The surface covered by this nanobody lay across several helices and an adjoining loop of the target, a contact-dependent growth inhibition system immunity protein. It mixed acidic and basic side chains with threonines, leucines and exposed aromatic rings. Every structure here was computed, and the verdicts reflect predicted interface quality, with no affinity ever measured.

Target sequence: MPFDPRLTLEQLEGEKWSPPAPHSTTLERSVADLRGRPVDSLSAWELARLIGQKIGLKFLVPYALERLLAEREQGLMFLDDDLLTALLRCGEFFRENEASLAAKLLAFAESLDDEGPYLPPLIEKFRCETSR

Starting nanobody: EVKLVESGGGLVQPGGSLRLSCAASGSGSRFYAMGWYRQTPGKQRDLVADITSDGSIKYGDSVKGRFTISRDNTKNTVYLQMNSLKPEDTAVYYCYGDDGAWGEYWGQGTQVTVSS

Modelled complex:
């Protein structure tokens, strides 16, 4: 669903989190901070961090996929392997909510012809999770 | 699978020193941040120190100036040099790893006891 990316996840979800407690971990503090930033101000790594923690997926998954595809089409250097990885770990969300986008992500990931040890297992897992 | 293994805890007299080490094992792990938290029975865990992969450091207020965190990225190992130890530093010290988008990891903990 389209949304104004100048808004924060806090605004989009209509929920303000309490400030992190003093005992909060680096991850907990970072996620809370990122949730209060405009979506269009988030780097690919910052998006990957939120997506990896399954935060804001309704808004961030379509946004991040569009960003990933647009950067590849424009011939920009591919620096978003963390973002691709985070999206590939959301297979259940894609199956339940974004089946057409799942096909786009899978096609993109397979087109990379990556032969390293990390990406191929994630692609296979995603394929299995998003197929019937 | 990623595993965090602490070492270096023990019993020490007030004013003494200890050095904690924590090694991360696991293929391909790239921690954004590593660090140390401590907990005494009945209290919430406290940040002792953390260090990011680019070298940014944060210390808890009660240990600043006495403890030094350092990191060897090639070994995925974090160290905590604890000097001028006080009885209130007695706690279980937990190694912590922040793997960016993948999640958090915790060690089993190592006991540090500062007693006369």
């Amino acid at each position: 669903m389209p949304f104004d990316p100048r808004l924060t996840l806090e605004q989009l979800e209509g929920e303000k989190w309490s400030p992190p407690a003093p005992h909060s971990t680096t991850l907990e503090r970072s996620v809370a901070d990122l949730r209060g930033r405009p979506v269009d101000s988030l780097s690919a790594w910052e998006l990957a961090r939120l997506i990896g923690q399954k935060i804001g997926l309704k808004f961030l998954v379509p946004y991040a996929l569009e960003r990933l595809l647009a950067e590849r089409e424009q011939g920009l250097m591919f620096l978003d392997d963390d973002l691709l990885t985070a999206l590939l770990r959301c297979g259940e969300f894609f199956r339940e909510n974004e089946a057409s986008l799942a096909a786009k992500l899978l096609a993109f990931a397979e087109s990379l012809d990556d032969e390293g040890p990390y990406l191929p297992p994630l692609i296979e897992k995603f394929r299995c999770e998003t197929s019937r | 699978e990623v595993k965090l293994v602490e070492s270096g805890g023990g019993l020490v007299q007030p004013g003494g020193s200890l050095r904690l080490s924590c090694a991360a094992s696991g293929s391909g792990s790239r921690f954004y941040a590593m660090g140390w938290y401590r907990q005494t029975p009945g209290k919430q865990r406290d940040l002792v120190a953390d260090i990011t992969s680019d070298g940014s450091i944060k210390y808890g207020d009660s240990v600043k100036g006495r403890f030094t965190i350092s990191r060897d990225n090639t070994k995925n190992t974090v160290y905590l040099q604890m000097n001028s130890l006080k009885p209130e530093d007695t706690a279980v010290y937990y190694c912590y790893g922040d793997d960016g988008a993948w999640g958090e990891y915790w060690g089993q903990g190592t006991q540090v006891t500062v007693s006369s």

Residues are numbered sequentially along each chain, without an antibody numbering scheme. In the starting model, the binder's CDR3 ran from the target's Thr25 and Leu27 past Arg49 to Thr85, Arg89 and Leu122. CDR1 reached the target's Trp45 and Asp82, CDR2 met its Arg29, and framework residues lay against its His23 and Thr25. In each round a script edited the best design so far, called the parent.

Round 1 combined D98Y and G103M, and the pair was predicted to be strongly deleterious. In the parent, the binder's Asp98 had rested against the target's Leu27 and formed a salt bridge with its Arg49, while Gly103 only grazed the target's Leu27 and Gln53. The variant could not be placed reliably. Lost charge pairing or added bulk could each have been responsible.

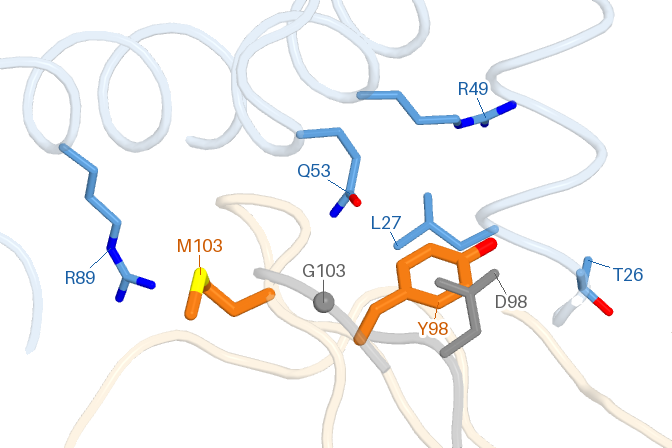
D98Y and G103M near the target's Leu27, Arg49 and Gln53, with old side chains in gray, new ones in orange and target residues in blue. Each close-up shows one of several predicted models, with close polar atoms joined by dashes; the text follows the consensus of the predictions, so the two can differ.

In round 2, Y32T with Y96N was predicted to be deleterious. The binder's Tyr32 had lain against the target's Thr26 and Trp45, and Tyr96 had covered Thr25 and Thr26 while hydrogen bonding to the backbone of Leu27. No dependable binding mode emerged, perhaps because two short polar side chains could not replace the surface of the rings.

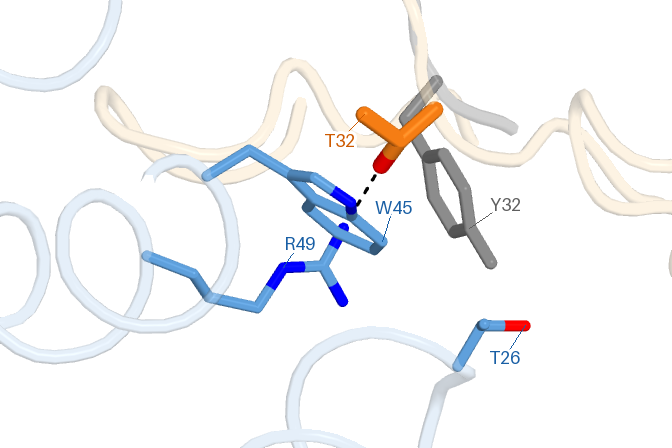
Y32T beside the target's Thr26, Trp45 and Arg49.

G100F and E104L, tried together in round 3, were predicted to be strongly deleterious. The binder's Gly100 had made only glancing contacts, whereas Glu104 had touched the target's Thr25 and Leu27 and hydrogen bonded to Thr25. Leucine removed a possible repulsion from the target's Glu28 but could not make that bond. The modelled complex was too uncertain to assign blame.

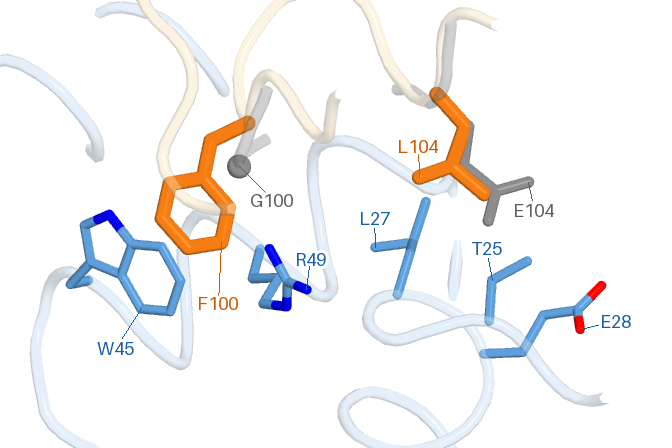
G100F and E104L, laid onto the parent's pose, with the target's Thr25, Leu27, Glu28, Trp45 and Arg49.

Round 4 paired G28I with A101T, for an effect predicted to be neutral. The binder's Ile28 found no lasting partner where glycine had brushed the target's Tyr118. Thr101 kept alanine's contact with the target's Ala48, but its backbone hydrogen bond switched from Arg89 to Gln53. Small gains and losses elsewhere appeared to cancel, and the parent was retained.

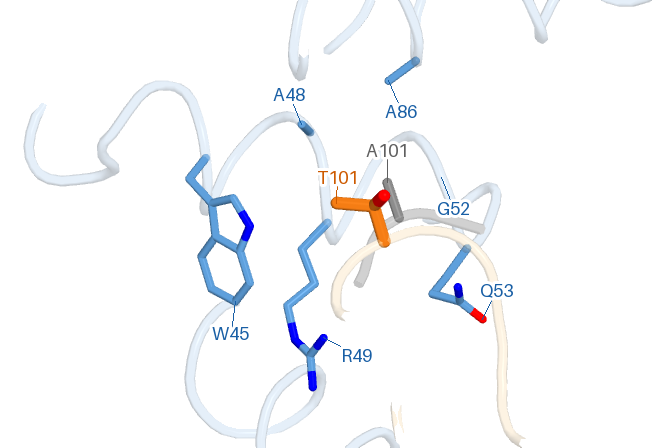
A101T among the target's Ala48, Arg49, Gln53 and Ala86.

The single edit of round 5, M34L, was predicted to be neutral. Neither side chain at this CDR1 position engaged the target consistently, so exchanging one hydrophobic residue for another probably had little to act on. The edit was not kept.

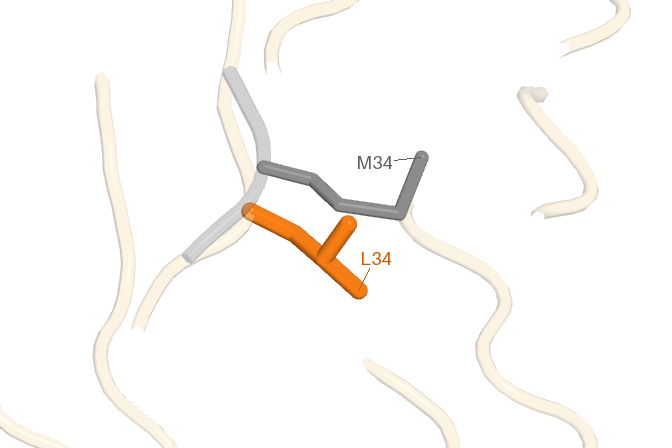
M34L, with no target residue close enough to be drawn.

Round 6 introduced G28L and G100Y, which together were predicted to be beneficial. The binder's Leu28 made no persistent contact, but Tyr100 settled against the target's Trp45 and Asp82, where glycine had offered almost no surface. Nearby, the binder's Tyr32 traded the target's Thr26 for Arg49, and Ala101 moved from Ala48 to Asp82, Thr85 and Ala86. The contacts pointed toward position 100, although neither edit was tested alone. Both entered the new parent.

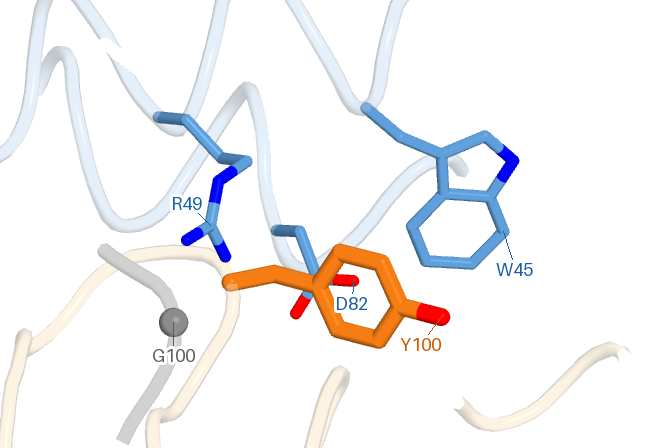
G100Y next to the target's Trp45, Arg49 and Asp82.

In round 7, Y100D was predicted to be neutral. Like the tyrosine, the binder's Asp100 touched the target's Trp45 and Asp82, and it added contact with Ala48 and a salt bridge with Arg49. It also put a negative charge beside the target's Asp82, which may have offset the gain. A ring was evidently not essential here, but Tyr100 stayed in the parent.

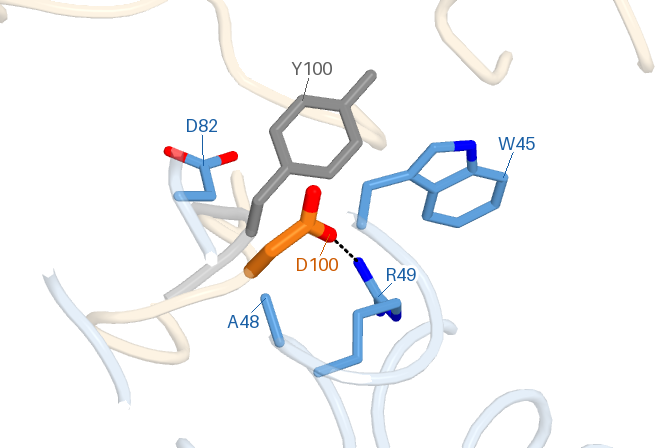
Y100D with the target's Trp45, Ala48, Arg49 and Asp82.

Y96H and A101V came in round 8 and were predicted to be beneficial as a pair. The binder's His96 kept contact with the target's Thr25 but gave up Thr26 and the hydrogen bond to the Leu27 backbone. Val101 had the same partners as alanine, the target's Asp82, Thr85, Ala86 and Arg89, and may have filled that space more snugly. Elsewhere, the binder's framework Arg45 gained a salt bridge with the target's Glu28 and a hydrogen bond to the His23 backbone, while the binder's Asp99 no longer sat close to the like-charged Asp82. The credit could not be divided, and both edits were carried forward.

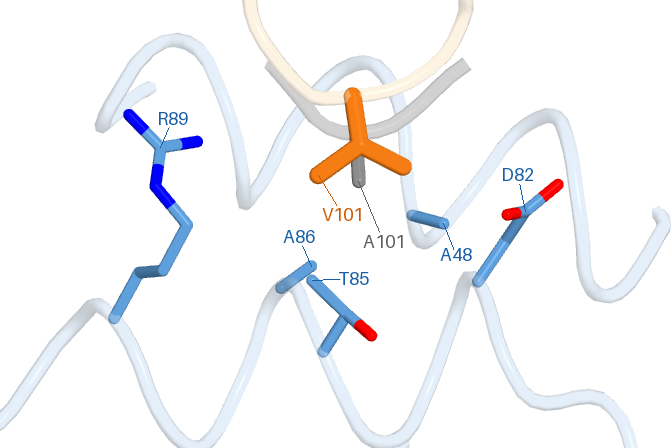
A101V against the target's Asp82, Thr85, Ala86 and Arg89.

For round 9, the combination of K58E and D98F was predicted to be strongly deleterious. The binder's Glu58 formed a salt bridge with the target's Arg29, which lysine had simply leaned on, but the binder's Asp50 lost its own bridge to that arginine. Phe98 touched the target's Thr26 and Leu27 without aspartate's hydrogen bonds to them or its salt bridge with Arg49. Hydrophobic contact seemed a poor substitute for that polar network, though the CDR2 edit may have contributed.

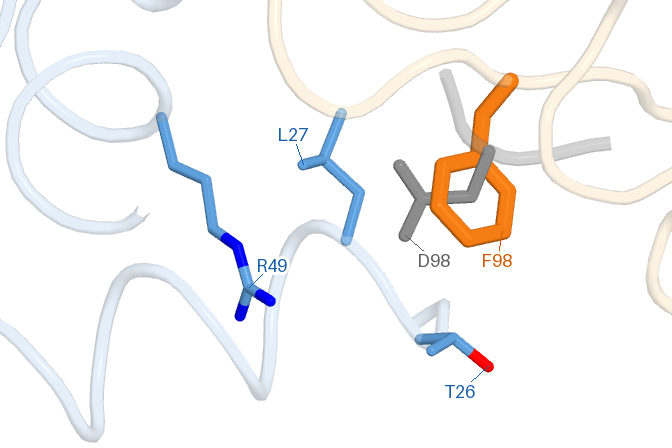
D98F beside the target's Thr26, Leu27 and Arg49.

On its own in round 10, D50Y was predicted to be deleterious. The binder's Tyr50 still touched the target's Thr26 but could not form aspartate's salt bridge with Arg29. The binder's Lys58 also lost contact with that arginine, and its Arg30 lost the bridge to the target's Asp82. This suggested that a compact acid at position 50 helped seat the wider interface.

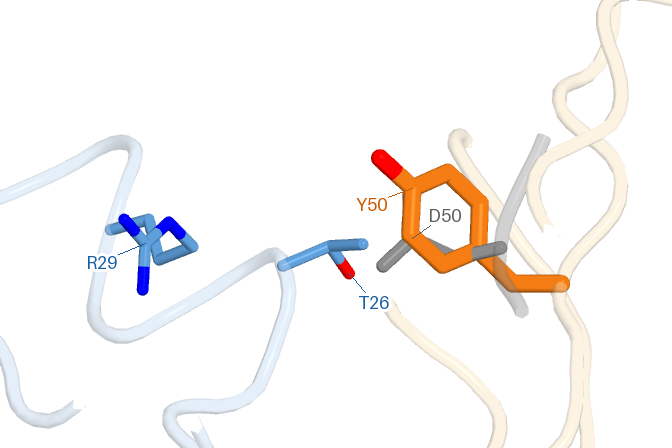
D50Y near the target's Thr26 and Arg29.

Round 11 made two conservative edits, Y32F and E104D, and the result was predicted to be strongly deleterious. The binder's Phe32 stayed on the target's Trp45 but lost Arg49, while Asp104 preserved the hydrogen bond to Thr25 and the contact with Leu27. Farther off, the binder's Trp102 came away from the target's Tyr118, and Lys58 from Arg29. These modest changes did not fully explain the size of the drop.

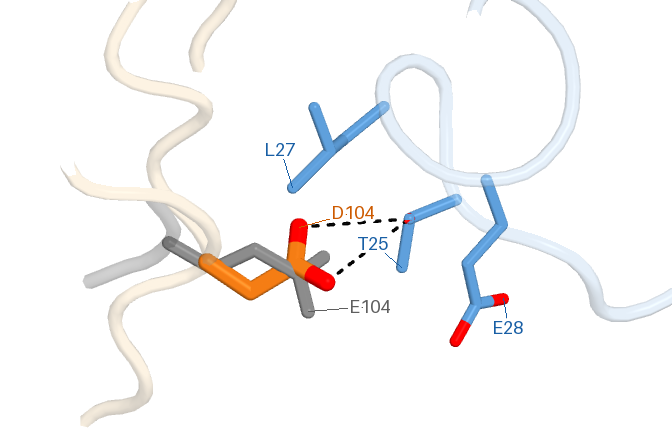
E104D with the target's Thr25, Leu27 and Glu28.

D50G plus Y100M, in round 12, was predicted to be strongly deleterious, and the variant had no trustworthy placement. Glycine removed the binder's acidic partner for the target's Arg29, and methionine replaced the ring lying on the target's Trp45. Rounds 7 and 10 made position 50 the likelier cause, without clearing the methionine.

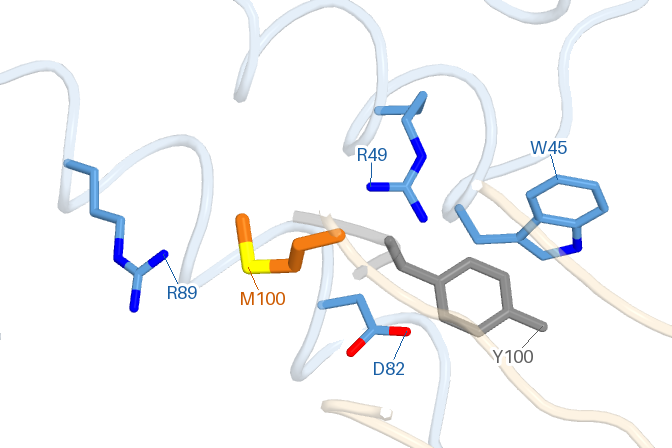
Y100M near the target's Trp45, Arg49 and Asp82.

Round 13 tested L28R alone, an edit predicted to be beneficial. By this stage the binder's Leu28 lay against the target's Tyr118. Arginine preserved that contact and added a salt bridge with the target's Asp81, with no other contacts changing. Its long aliphatic stem and charged tip plausibly suited a ring neighboring an acid. This variant became the parent.

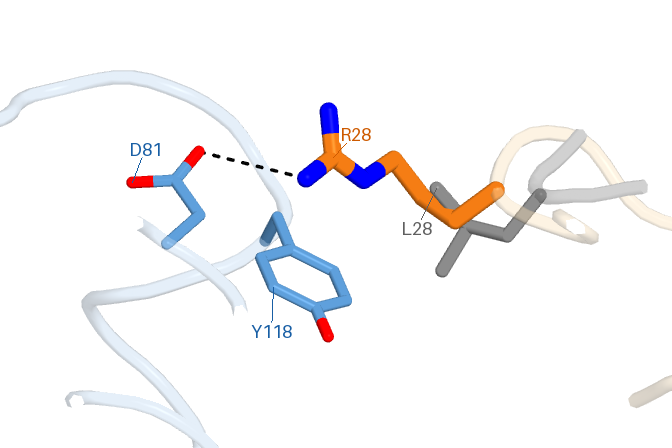
L28R beside the target's Asp81 and Tyr118.

In round 14, Y32R and V101L were together predicted to be deleterious. The binder's Arg32 touched the target's Trp45 but not Arg49, whose positive charge may have disfavored it. Leu101 reproduced valine's contacts, so the visible loss lay at position 32, although a poorer fit of leucine could not be excluded.

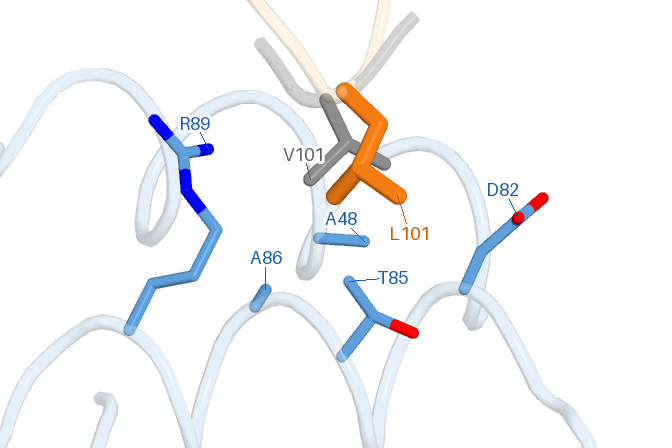
V101L among the target's Asp82, Thr85, Ala86 and Arg89.

The edits of round 15, Y32S and D98K, were predicted to be strongly deleterious. Serine removed the binder's ring from the target's Trp45 and Arg49, and lysine put a positive charge where aspartate had paired with that same arginine. Repulsion and lost packing were both plausible, but the variant's position on the target was too uncertain to confirm either.

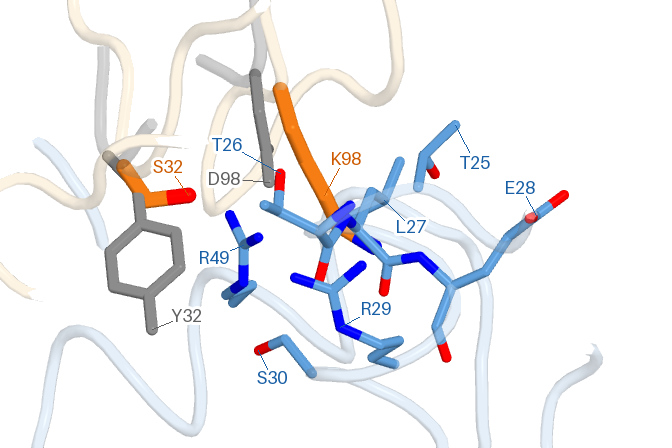
D98K and Y32S, laid onto the parent's pose, with the target's Thr26, Leu27 and Arg49.

Round 16 brought R30N and G103Y, a pairing predicted to be deleterious. The binder's Asn30 made no regular contact in place of arginine's salt bridge with the target's Asp82. Tyr103 merely skimmed the target's Arg89, and the binder's Val101 shifted from Thr85 and Ala86 toward Ala48. Either the missing bridge or a displaced CDR3 could have accounted for the decline.

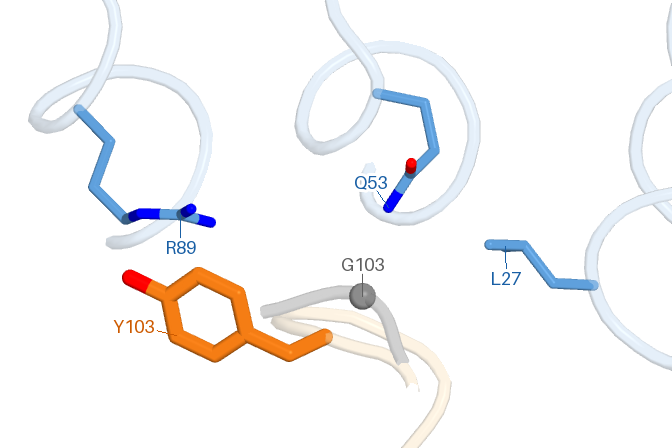
G103Y with the target's Leu27, Gln53 and Arg89.

E104K, the sole edit in round 17, was predicted to be strongly deleterious. The binder's Glu104 sat near the target's Glu28, so reversing its charge might have looked attractive, yet no convincing complex was obtained. Glutamate's hydrogen bond to the target's Thr25 and its fit against Leu27 may have mattered more than the nearby like charge.

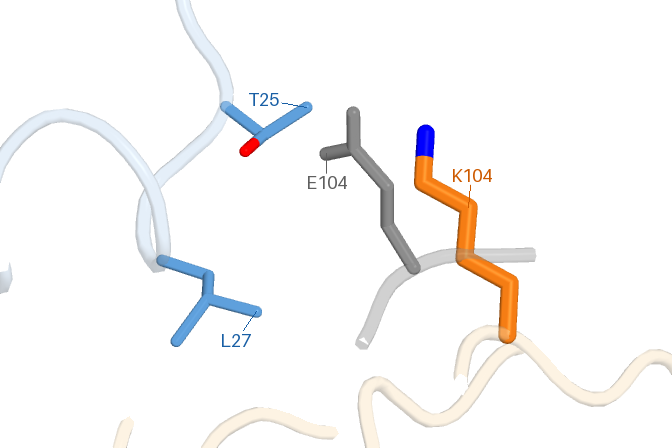
E104K near the target's Thr25 and Leu27.

In round 18, K58R with G103I was predicted to be strongly deleterious, and the model gave no reliable arrangement. The first edit kept the binder's positive charge beside the target's Arg29 but enlarged the group carrying it. The second put a branched side chain into CDR3 near the target's Leu27 and Gln53. As with methionine and tyrosine there, the loop may have needed glycine's small size or flexibility, though position 103 was never edited alone.

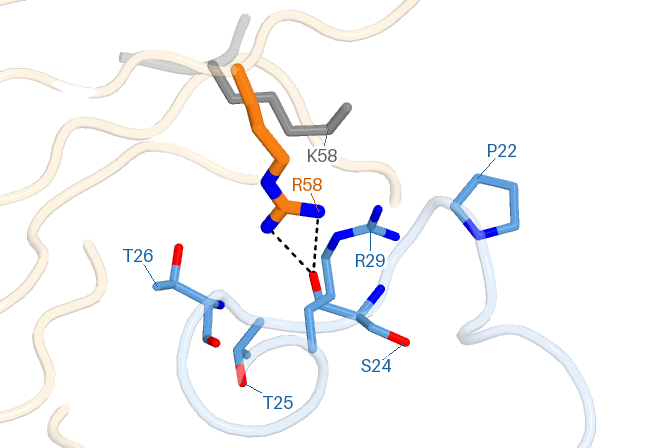
K58R with the target's Ser24, Thr25, Thr26 and Arg29.

The best design overall came from round 13 and differed from the start by G28R, Y96H, G100Y and A101V. It was predicted to be far better than the starting nanobody, with a confidently modelled interface.

Final sequence: EVKLVESGGGLVQPGGSLRLSCAASGSRSRFYAMGWYRQTPGKQRDLVADITSDGSIKYGDSVKGRFTISRDNTKNTVYLQMNSLKPEDTAVYYCHGDDYVWGEYWGQGTQVTVSS

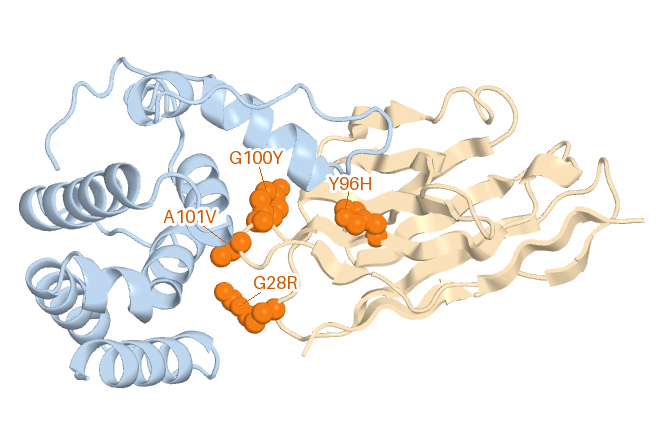
The whole final complex, with the target in pale blue, the binder in pale orange and the side chains that differ from the start as orange spheres.

Taken together, the predictions favored a binder that answered the target's charges locally. Single edits supported arginine at binder position 28 for the target's Asp81 and Tyr118, aspartate at 50 for Arg29, and glutamate over lysine at 104 for Thr25 and Leu27. Paired edits, which were weaker evidence, supported keeping the binder's Asp98 for the target's Thr26, Leu27 and Arg49, its Arg30 for Asp82, and its Tyr32 for Trp45 and Arg49.

Among the other binder positions, 100 accepted tyrosine or aspartate against the target's Trp45. Valine at 101 sat well on the target's Thr85 and Ala86, and histidine at 96 sufficed beside Thr25. The binder's Trp102 covered the target's Thr85, Arg89 and Leu122, but was never varied. The predictions argued against removing or reversing the binder's acids at 50, 98 and 104 and, more tentatively, against replacing Tyr32 or Lys58, shortening Glu104 or adding bulk at Gly103.